Walking a nanobody across the helices of FliT, one variant at a time

The target is FliT, a flagellar protein, here from Alcaligenaceae; the stretch modelled may be one domain of it. FliT proteins are known as chaperones in the assembly of the bacterial flagellum. The binder is a nanobody, a single antibody domain that usually meets its target through three loops, CDR1, CDR2 and CDR3. Both chains are numbered straight through from their first residue.

Target sequence: MNTSVLGHYETIARISHRMLDEAQAKRWDQVLSLGEQYRQAVEVLRNQGVLSDNDREARRALISGILDDDARIRALIFPELERLGTLIGDLRHQRNVLQSYCKQSGHP

Starting binder sequence: QVQLVESGGGLVQAGGSLRLSCAASGSISSNYIMGWYRQAPGKQRELVAAIFSFGGTVYADSVKGRFTLSRDNAKNTVYLQMNSLKPEDTAVYYCNVFDSYSYWGQGTQVTVSS

This is the structural model for those sequences.
């Protein structure tokens, strides 16, 4: 049974796809959590040895898909992060006012 | 509580370079987004560049190839290296950290003269 480097690439591809889905659903906590899983999966791949010749063609297809998913994820994430920064700015003002009251009055 | 200290802004001629830094003090969760927004007079605030806790980065199309965001995890500091600056880059640059809360710096002025 060959738990191959291909299996690691497939795992990375699945995680990136889920990140895309969660970003589209605007669930930022899930995007960050999946991002950590993505990092861990890439780290496992970096610790792997040289691929066999039998896997070279399949590897190329998986790498191409991962790079395409990465580009699509970045293109979707950028405008959502820009929008989130605008929303967070508004909420930050309200939170800063509340935090000022809590600090002055001693309320938690 | 997280406090952000920005530095590195100033006046520079077109074609020049500046390096902005943003040091975060206090406790940040292990999952965060940290980066830079900018706002020119009369314009909406826009995202310039951000780095995710997992290491991924994003850049505005207008700065790709000219700006580089990097991170020193030991110091909880991000750096924005800004090269080949243009008058269009003139703005107040704000550092931001997002985890469960959003924290903003006070802003640092970058002015690029022709």
């Amino acid at each position: 049974m060959n738990t191959s480097v291909l299996g690691h690439y497939e795992t990375i591809a699945r995680i990136s796809h889920r990140m895309l889905d969660e970003a589209q659903a605007k669930r930022w906590d899930q995007v960050l959590s999946l991002g950590e899983q993505y990092r861990q999966a890439v780290e496992v791949l970096r610790n792997q040895g040289v691929l066999s010749d039998n896997d070279r063609e399949a590897r190329r297809a998986l790498i191409s898909g991962i790079l395409d998913d990465d580009a699509r994820i970045r293109a979707l994430i950028f405008p959502e992060l820009e929008r989130l920064g605008t929303l967070i700015g508004d909420l930050r003002h309200q939170r800063n006012v509340l935090q000022s009251y809590c600090k002055q009055s001693g309320h938690p | 509580q997280v406090q952000l200290v920005e530095s590195g802004g100033g006046l520079v001629q077109a074609g020049g370079s500046l390096r902005l830094s943003c040091a975060a003090s206090g406790s940040i969760s292990s999952n965060y987004i940290m980066g830079w927004y900018r706002q020119a007079p009369g314009k909406q605030r826009e995202l310039v560049a951000a780095i995710f806790s997992f290491g991924g980065t994003v850049y505005a199309d207008s700065v790709k190839g000219r700006f580089t965001l990097s991170r020193d995890n030991a110091k909880n500091t991000v750096y924005l290296q800004m090269n080949s600056l243009k008058p269009e880059d003139t703005a107040v640059y704000y550092c931001n950290v997002f985890d469960s809360y959003s924290y903003w710096g006070q802003g640092t002025q970058v002015t690029v003269s022709s």

The site in question lies on the target's helices. It has an oily side, with Leu32, Ile73, Ile77, Phe78, Leu81 and Ile88, and a charged fringe, with Glu36, Arg39, Asp70, Arg74, Glu82 and Arg92. Met19, Gly35 and Tyr38 sit among them. Structures and verdicts alike are computed, and no experiment stands behind either. For the starting binder the model does not settle on a reliable way of docking, so its contacts are unknown. Each variant below is compared with the parent sequence, meaning the best design so far.

1. The first variant carries three mutations: Phe54Met in CDR2, and Phe98Leu and Tyr101Leu in CDR3. All three swap an aromatic ring for a flexible, oily chain. What the old residues touch is unknown, because the parent has no dependable docked structure. The variant is thought to leave this binder less able to bind the target, so the parent sequence stays. The new side chains have no trustworthy contacts either. Losing three rings at once may cost broad, flat contact surface, but the model cannot show where.

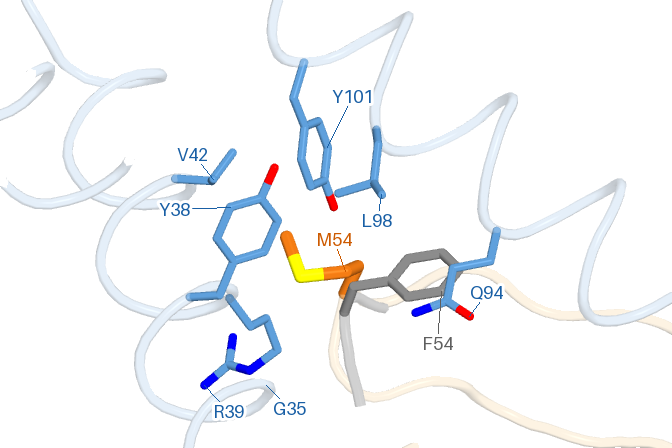
Phe54Met in close-up, with the old side chain gray, the new one orange and target residues including Tyr38, Arg39 and Leu98 blue. Here and below, any dashes link polar atoms that lie close in one sampled model; some don't hold up in repeat predictions, and the text doesn't count them.

2. The next variant combines Ala50Ser and Phe54Met in CDR2 with Tyr101Leu in CDR3. Ala50Ser adds a small hydroxyl, while the other two replace rings with oily chains. The parent's contacts at these positions remain undefined. With Ala50Ser, Phe54Met and Tyr101Leu in place, the binder is predicted to underperform the parent sequence, which is kept. No reliable contacts appear for the new residues, so the loss cannot be pinned on any one of them.

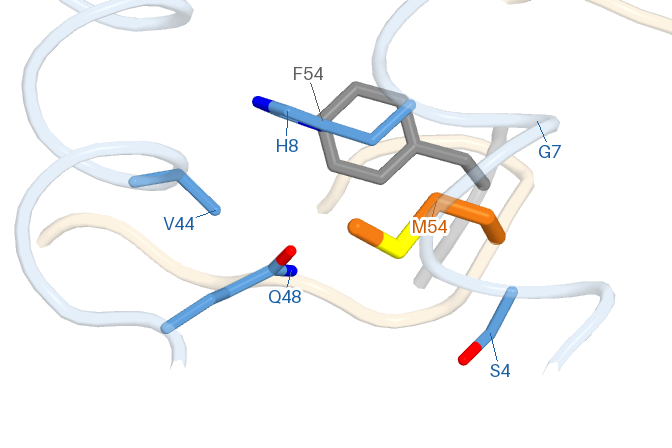
Phe54Met in close-up, with target residues including His8, Val44 and Gln48.

3. This variant spreads four mutations over two loops: Ser53Ala and Thr57Tyr in CDR2, Phe98Leu and Ser102Gly in CDR3. Thr57Tyr adds a large ring, and the other three trim side chains or change their shape. Again, the old residues have no contacts that can be trusted. Swapped into the parent sequence, the four changes together are predicted to impair binding to the target, and none is carried forward. The docking stays uncertain. Glycine at 102 could loosen CDR3, though nothing here separates that effect from the other three.

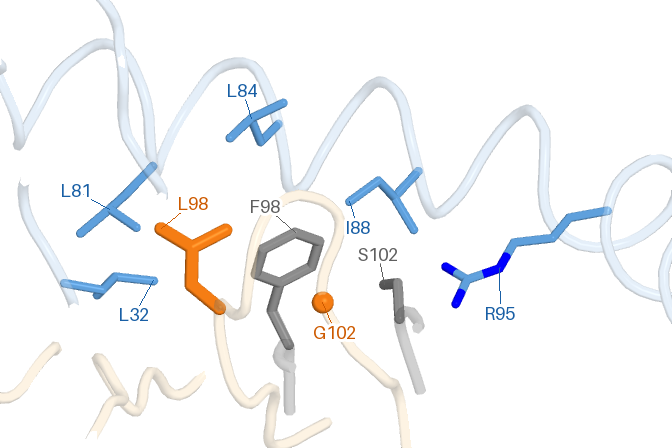
Phe98Leu and Ser102Gly in close-up, with target residues including Leu32, Leu81 and Ile88.

4. Here a single mutation is tried: Asn31Ile in CDR1. It exchanges a polar amide for a branched, oily side chain. What Asn31 does in the parent is not known. It is the Asn31Ile variant whose binding to the target is assessed here, and that binding is predicted to be weaker than that of the parent sequence, which therefore stands. Ile31 gains no contact that can be relied on. An oily residue with no clear partner may simply be left facing water.

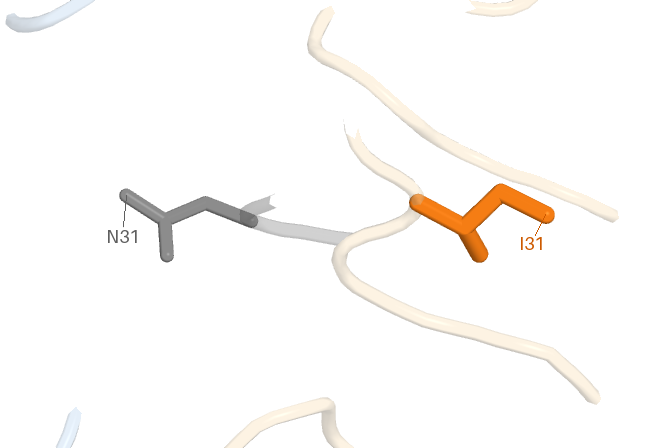
Asn31Ile in close-up, with no target residue near enough to be drawn.

5. Four mutations come together: Asn31Lys in CDR1, Ser53Thr and Tyr59Ser in CDR2, and Tyr101Phe in CDR3. They add a positive charge, a methyl group, a much smaller residue and a ring without its hydroxyl, in that order. The parent offers no firm contacts to compare them with. The variant is thought to leave this binder less able to bind the target, and the parent sequence is unchanged. With the docking still unresolved, the contacts do not explain the drop. Tyr59Ser removes the most bulk, but it is not tested alone.

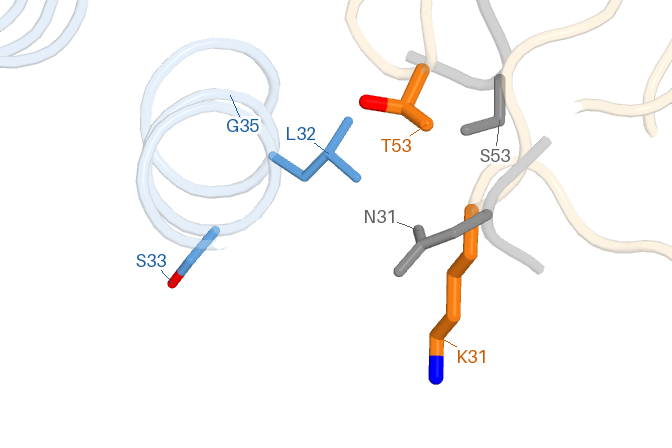
Asn31Lys and Ser53Thr in close-up, with target residues Leu32, Ser33 and Gly35.

6. The next mutation is Ala50Leu, alone, in CDR2. It puts a larger oily side chain where there was only a methyl group. Ala50 has no established contact in the parent. With Ala50Leu in place, the binder is predicted to underperform the parent sequence, so alanine stays. Leu50 has no dependable contact of its own. The extra bulk may disturb the base of the loop, which is an inference from size alone.

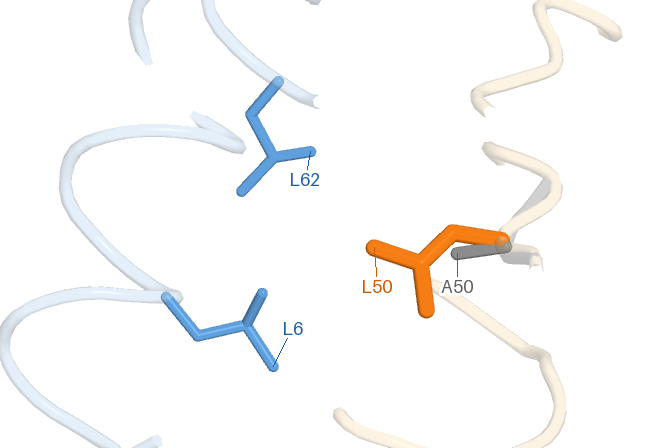
Ala50Leu in close-up, with target residues Leu6 and Leu62.

7. This variant makes four mutations: Tyr32His and Ile33Asp in CDR1, Val58Trp in CDR2 and Phe98Trp in CDR3. Two of them add large rings, one makes a ring more polar, and one turns an oily residue into a negatively charged one. Their earlier roles are undefined. Swapped into the parent sequence, this set is predicted to impair binding to the target and is dropped. The new residues have no reliable partners. A buried charge at position 33 would be costly, but whether it is buried cannot be told here.

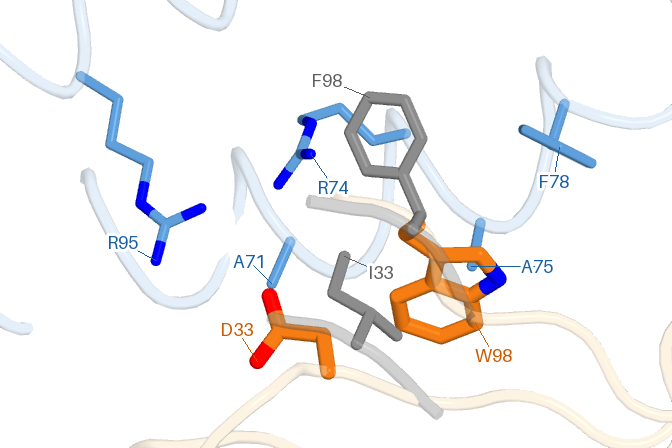
Phe98Trp and Ile33Asp in close-up, with target residues including Arg74, Phe78 and Arg95.

8. Three neighbours in CDR2 change together, Phe52Met, Ser53Met and Phe54Asn, along with Tyr101Trp in CDR3. The CDR2 loop loses two rings and gains two methionines and an amide. No firm contacts are known for the originals. It is the four-mutation variant whose binding to the target is assessed here, and that binding is predicted to be weaker than that of the parent sequence, which remains in use. There is still no settled docking. Losing both CDR2 rings is a plausible cost, and the larger ring at 101 does not make up for the whole set.

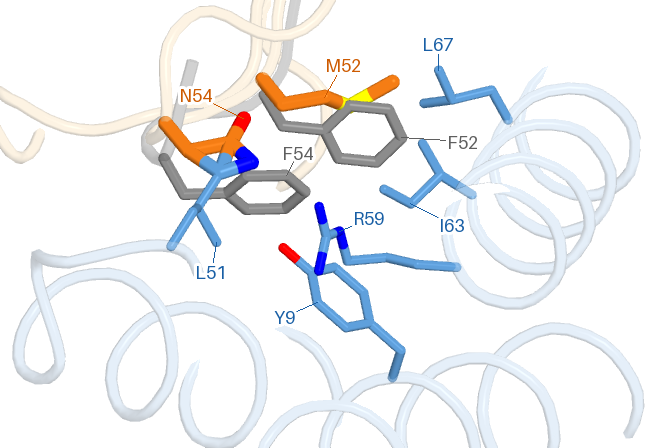
Phe54Asn and Phe52Met in close-up, with target residues including Tyr9, Leu51 and Ile63.

9. Two adjacent CDR2 residues change: Gly56Met and Thr57Ile. Glycine has no side chain to offer, and threonine is small and partly polar. Neither has a known contact in the parent. The variant is thought to leave this binder far better able to bind the target, and it becomes the new parent sequence. The model now settles on a docked structure. Met56 lies against Ile73 and Arg74, and the backbone of Ile57 hydrogen-bonds to Arg74. A long, oily side chain in place of none probably helps anchor CDR2, though the two mutations are not separated.

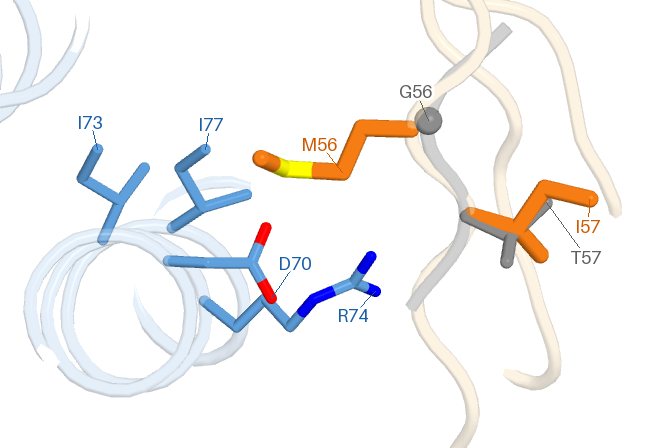
Gly56Met and Thr57Ile in close-up, with target residues Asp70, Ile73, Arg74 and Ile77.

10. Phe54Trp, in CDR2, is tried alone. In the parent, Phe54 rests against Met19, Leu32 and Gly35. With Phe54Trp in place, the binder is predicted to outperform the parent sequence, and Trp54 is carried forward. It keeps those three contacts and adds Tyr38 and Arg39, as expected of a larger ring. The binder also moves on the target, at a price: the backbone hydrogen bonds from Leu47 to Glu82 and from Ile57 to Arg74 disappear, as does the contact between Ser102 and Ile88. The wider reach of tryptophan may outweigh those losses.

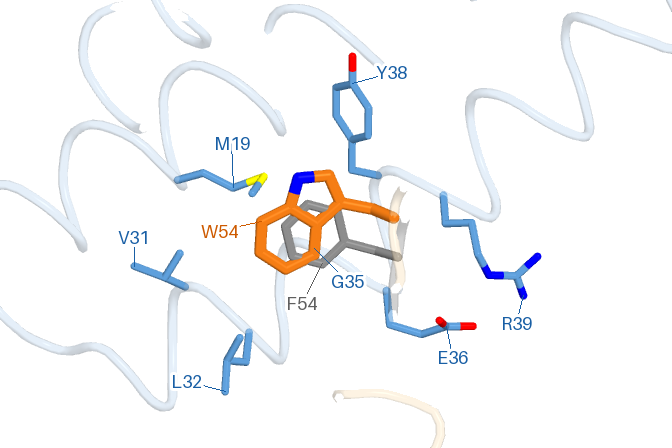
Phe54Trp in close-up, with target residues including Met19, Leu32, Tyr38 and Arg39.

11. Phe52Tyr, also in CDR2, adds a single hydroxyl to a ring. In the parent, Phe52 sits against Leu32, Ile77 and Leu81, all oily. Swapped into the parent sequence, the Phe52Tyr change is predicted to impair binding to the target severely, so phenylalanine stays. The model no longer finds a dependable docking, and Tyr52 has no contacts to report. A likely reason is that the polar hydroxyl is poorly suited to such oily surroundings.

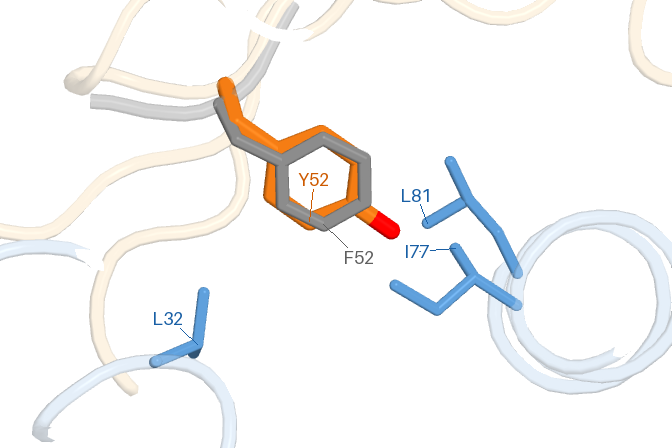
Phe52Tyr in close-up, with target residues Leu32, Ile77 and Leu81.

12. Four mutations arrive together: Phe52Leu, Trp54Phe and Met56Leu in CDR2, and Ser100Pro in CDR3. In the parent, Phe52 meets Leu32, Ile77 and Leu81. Trp54 covers Met19, Leu32, Gly35, Tyr38 and Arg39, and Met56 touches Asp70, Ile73 and Arg74. Ser100 has no lasting contact. It is this combined variant whose binding to the target is assessed here, and that binding is predicted to be far weaker than that of the parent sequence, which is retained. The reliable docking is lost. Three contacting side chains shrink at once, which may be too much together, but proline could also have reshaped CDR3.

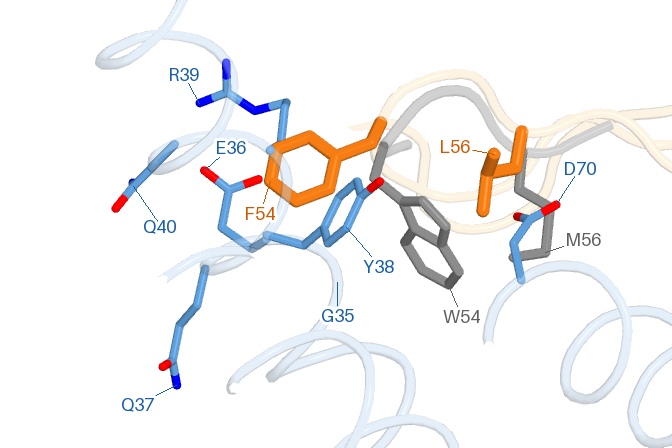
Trp54Phe and Met56Leu in close-up, with target residues including Tyr38, Arg39 and Asp70.

13. This variant pairs Ile33Val in CDR1 with Phe52Trp in CDR2. Ile33 touches Leu81 in the parent, and Phe52 touches Leu32, Ile77 and Leu81. One side chain becomes slightly smaller and the other larger. The variant is thought to leave this binder far less able to bind the target, and both mutations are discarded. No trustworthy docking survives. The two residues share Leu81, so a change of fit there is a reasonable suspicion, but the pair cannot be untangled.

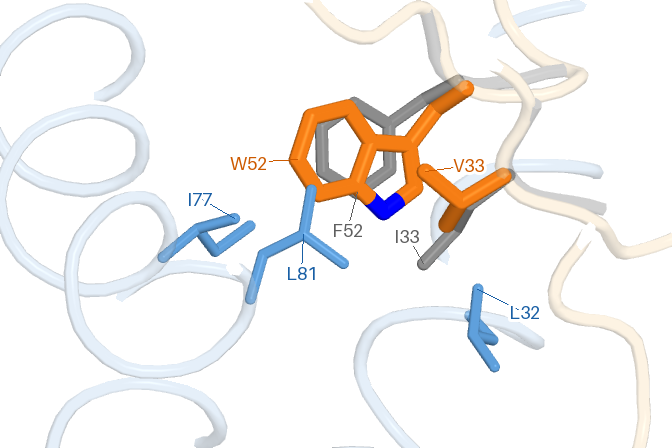
Phe52Trp and Ile33Val in close-up, with target residues Leu32, Ile77 and Leu81.

14. Three mutations span all three loops: Asn31Ile, Phe52Leu and Phe98Leu. In the parent, Asn31 only grazes Leu32 and Glu36, Phe98 only grazes Leu84, and Phe52 lies against Leu32, Ile77 and Leu81. With all three in place, the binder is predicted to outperform the parent sequence and replaces it. Leu52 keeps only Ile77, while Ile31 and Leu98 hold no steady contact. The binder has moved, however. Trp54 now reaches Ile77, and the backbone hydrogen bonds from Leu47 to Glu82 and from Ile57 to Arg74 are back. Those gains may repay the smaller contact at 52; no single mutation can claim them.

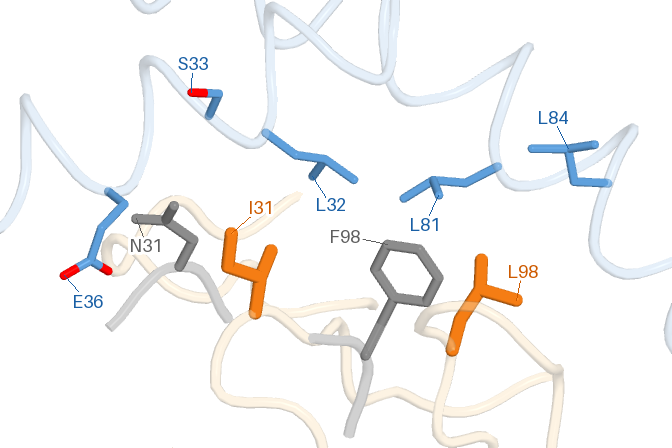
Phe98Leu and Asn31Ile in close-up, with target residues including Leu32, Glu36, Leu81 and Leu84.

15. Trp54Ser in CDR2 is combined with Tyr103Arg in CDR3. In the parent, Trp54 spans Met19, Val31, Leu32, Gly35, Tyr38 and Ile77, whereas Tyr103 has no steady contact. Swapped into the parent sequence, the pair is predicted to impair binding to the target severely, and the parent stays. Ser54 keeps only Gly35, and Arg103 finds no partner. In a shifted docking, Ile33 and Leu52 gain Leu32 and Trp104 gains Ile88, but Leu47 loses its bond to Glu82 and Met56 loses Asp70. A small polar residue probably cannot replace the broad ring, though Tyr103Arg is not ruled out as a contributor.

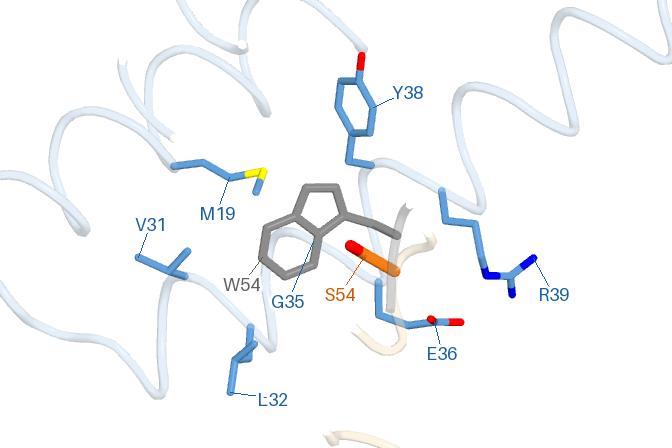
Trp54Ser in close-up, with target residues including Met19, Leu32, Gly35 and Tyr38.

16. Four mutations are made: Met34Arg in CDR1, Trp54Tyr in CDR2, and Asp99Leu and Tyr101Arg in CDR3. Trp54 has the same wide set of contacts as before, while Met34, Asp99 and Tyr101 have none that last. It is this four-mutation variant whose binding to the target is assessed here, and that binding is predicted to be stronger than that of the parent sequence, so all four are kept. Tyr54 holds Met19, Leu32 and Gly35, and the other three new residues still touch nothing steadily. Ile33 and Leu52 gain Leu32, Trp104 gains Ile88, and the binder's Glu46 no longer sits close to the target's Glu82, where two negative charges would repel. That relief may help, but the contacts do not show which mutation matters.

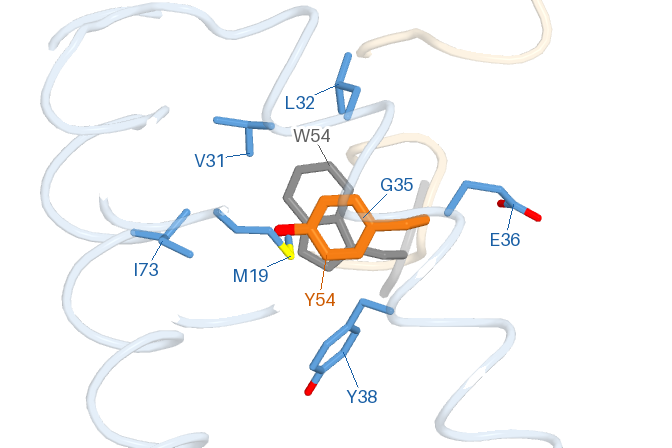
Trp54Tyr in close-up, with target residues including Met19, Leu32, Gly35 and Tyr38.

This last variant is the best design overall, and it is predicted to bind far better than the starting binder.

Final binder sequence: QVQLVESGGGLVQAGGSLRLSCAASGSISSIYIRGWYRQAPGKQRELVAAILSYGMIVYADSVKGRFTLSRDNAKNTVYLQMNSLKPEDTAVYYCNVLLSRSYWGQGTQVTVSS

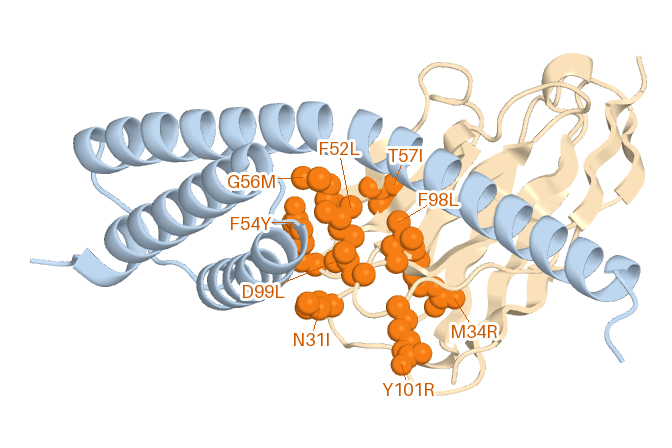
The whole final complex, with the target pale blue, the binder pale orange and the side chains that differ from the start shown as orange spheres.

What does this target want from a binder? The predictions favor an oily CDR2 laid across its helices. Position 52 needs a side chain without polar groups: leucine sits against Leu32 and Ile77 in the final design, phenylalanine also served, and tyrosine alone was heavily penalized. Position 54 favors an aromatic ring against Met19, Leu32 and Gly35. Phenylalanine, tryptophan and tyrosine all appear in designs with a settled docking, while serine fared badly in company with another mutation.

Met56, against Ile73 and Arg74, and Ile57, whose backbone bonds to Arg74, came in as a pair and are best kept as one. In CDR1, Ile33 meets Leu32 and Leu81, and both variants that replaced it lost, though never on its account alone. Isoleucine at 31 is less certain: it was unfavorable alone in the starting binder, yet it touches Leu32 in the final one.

The framework matters too. Leu47 covers Phe78, Leu81 and Glu82 and bonds to Glu82 through its backbone, the side chain of Tyr37 bonds to the backbone of Leu81, and Trp104 rests on Gly85 and Ile88. The predictions give reason to avoid polar groups facing the leucines and small polar residues at 54. Matching charges are also worth watching: the binder's Arg45 still lies near the target's Arg92.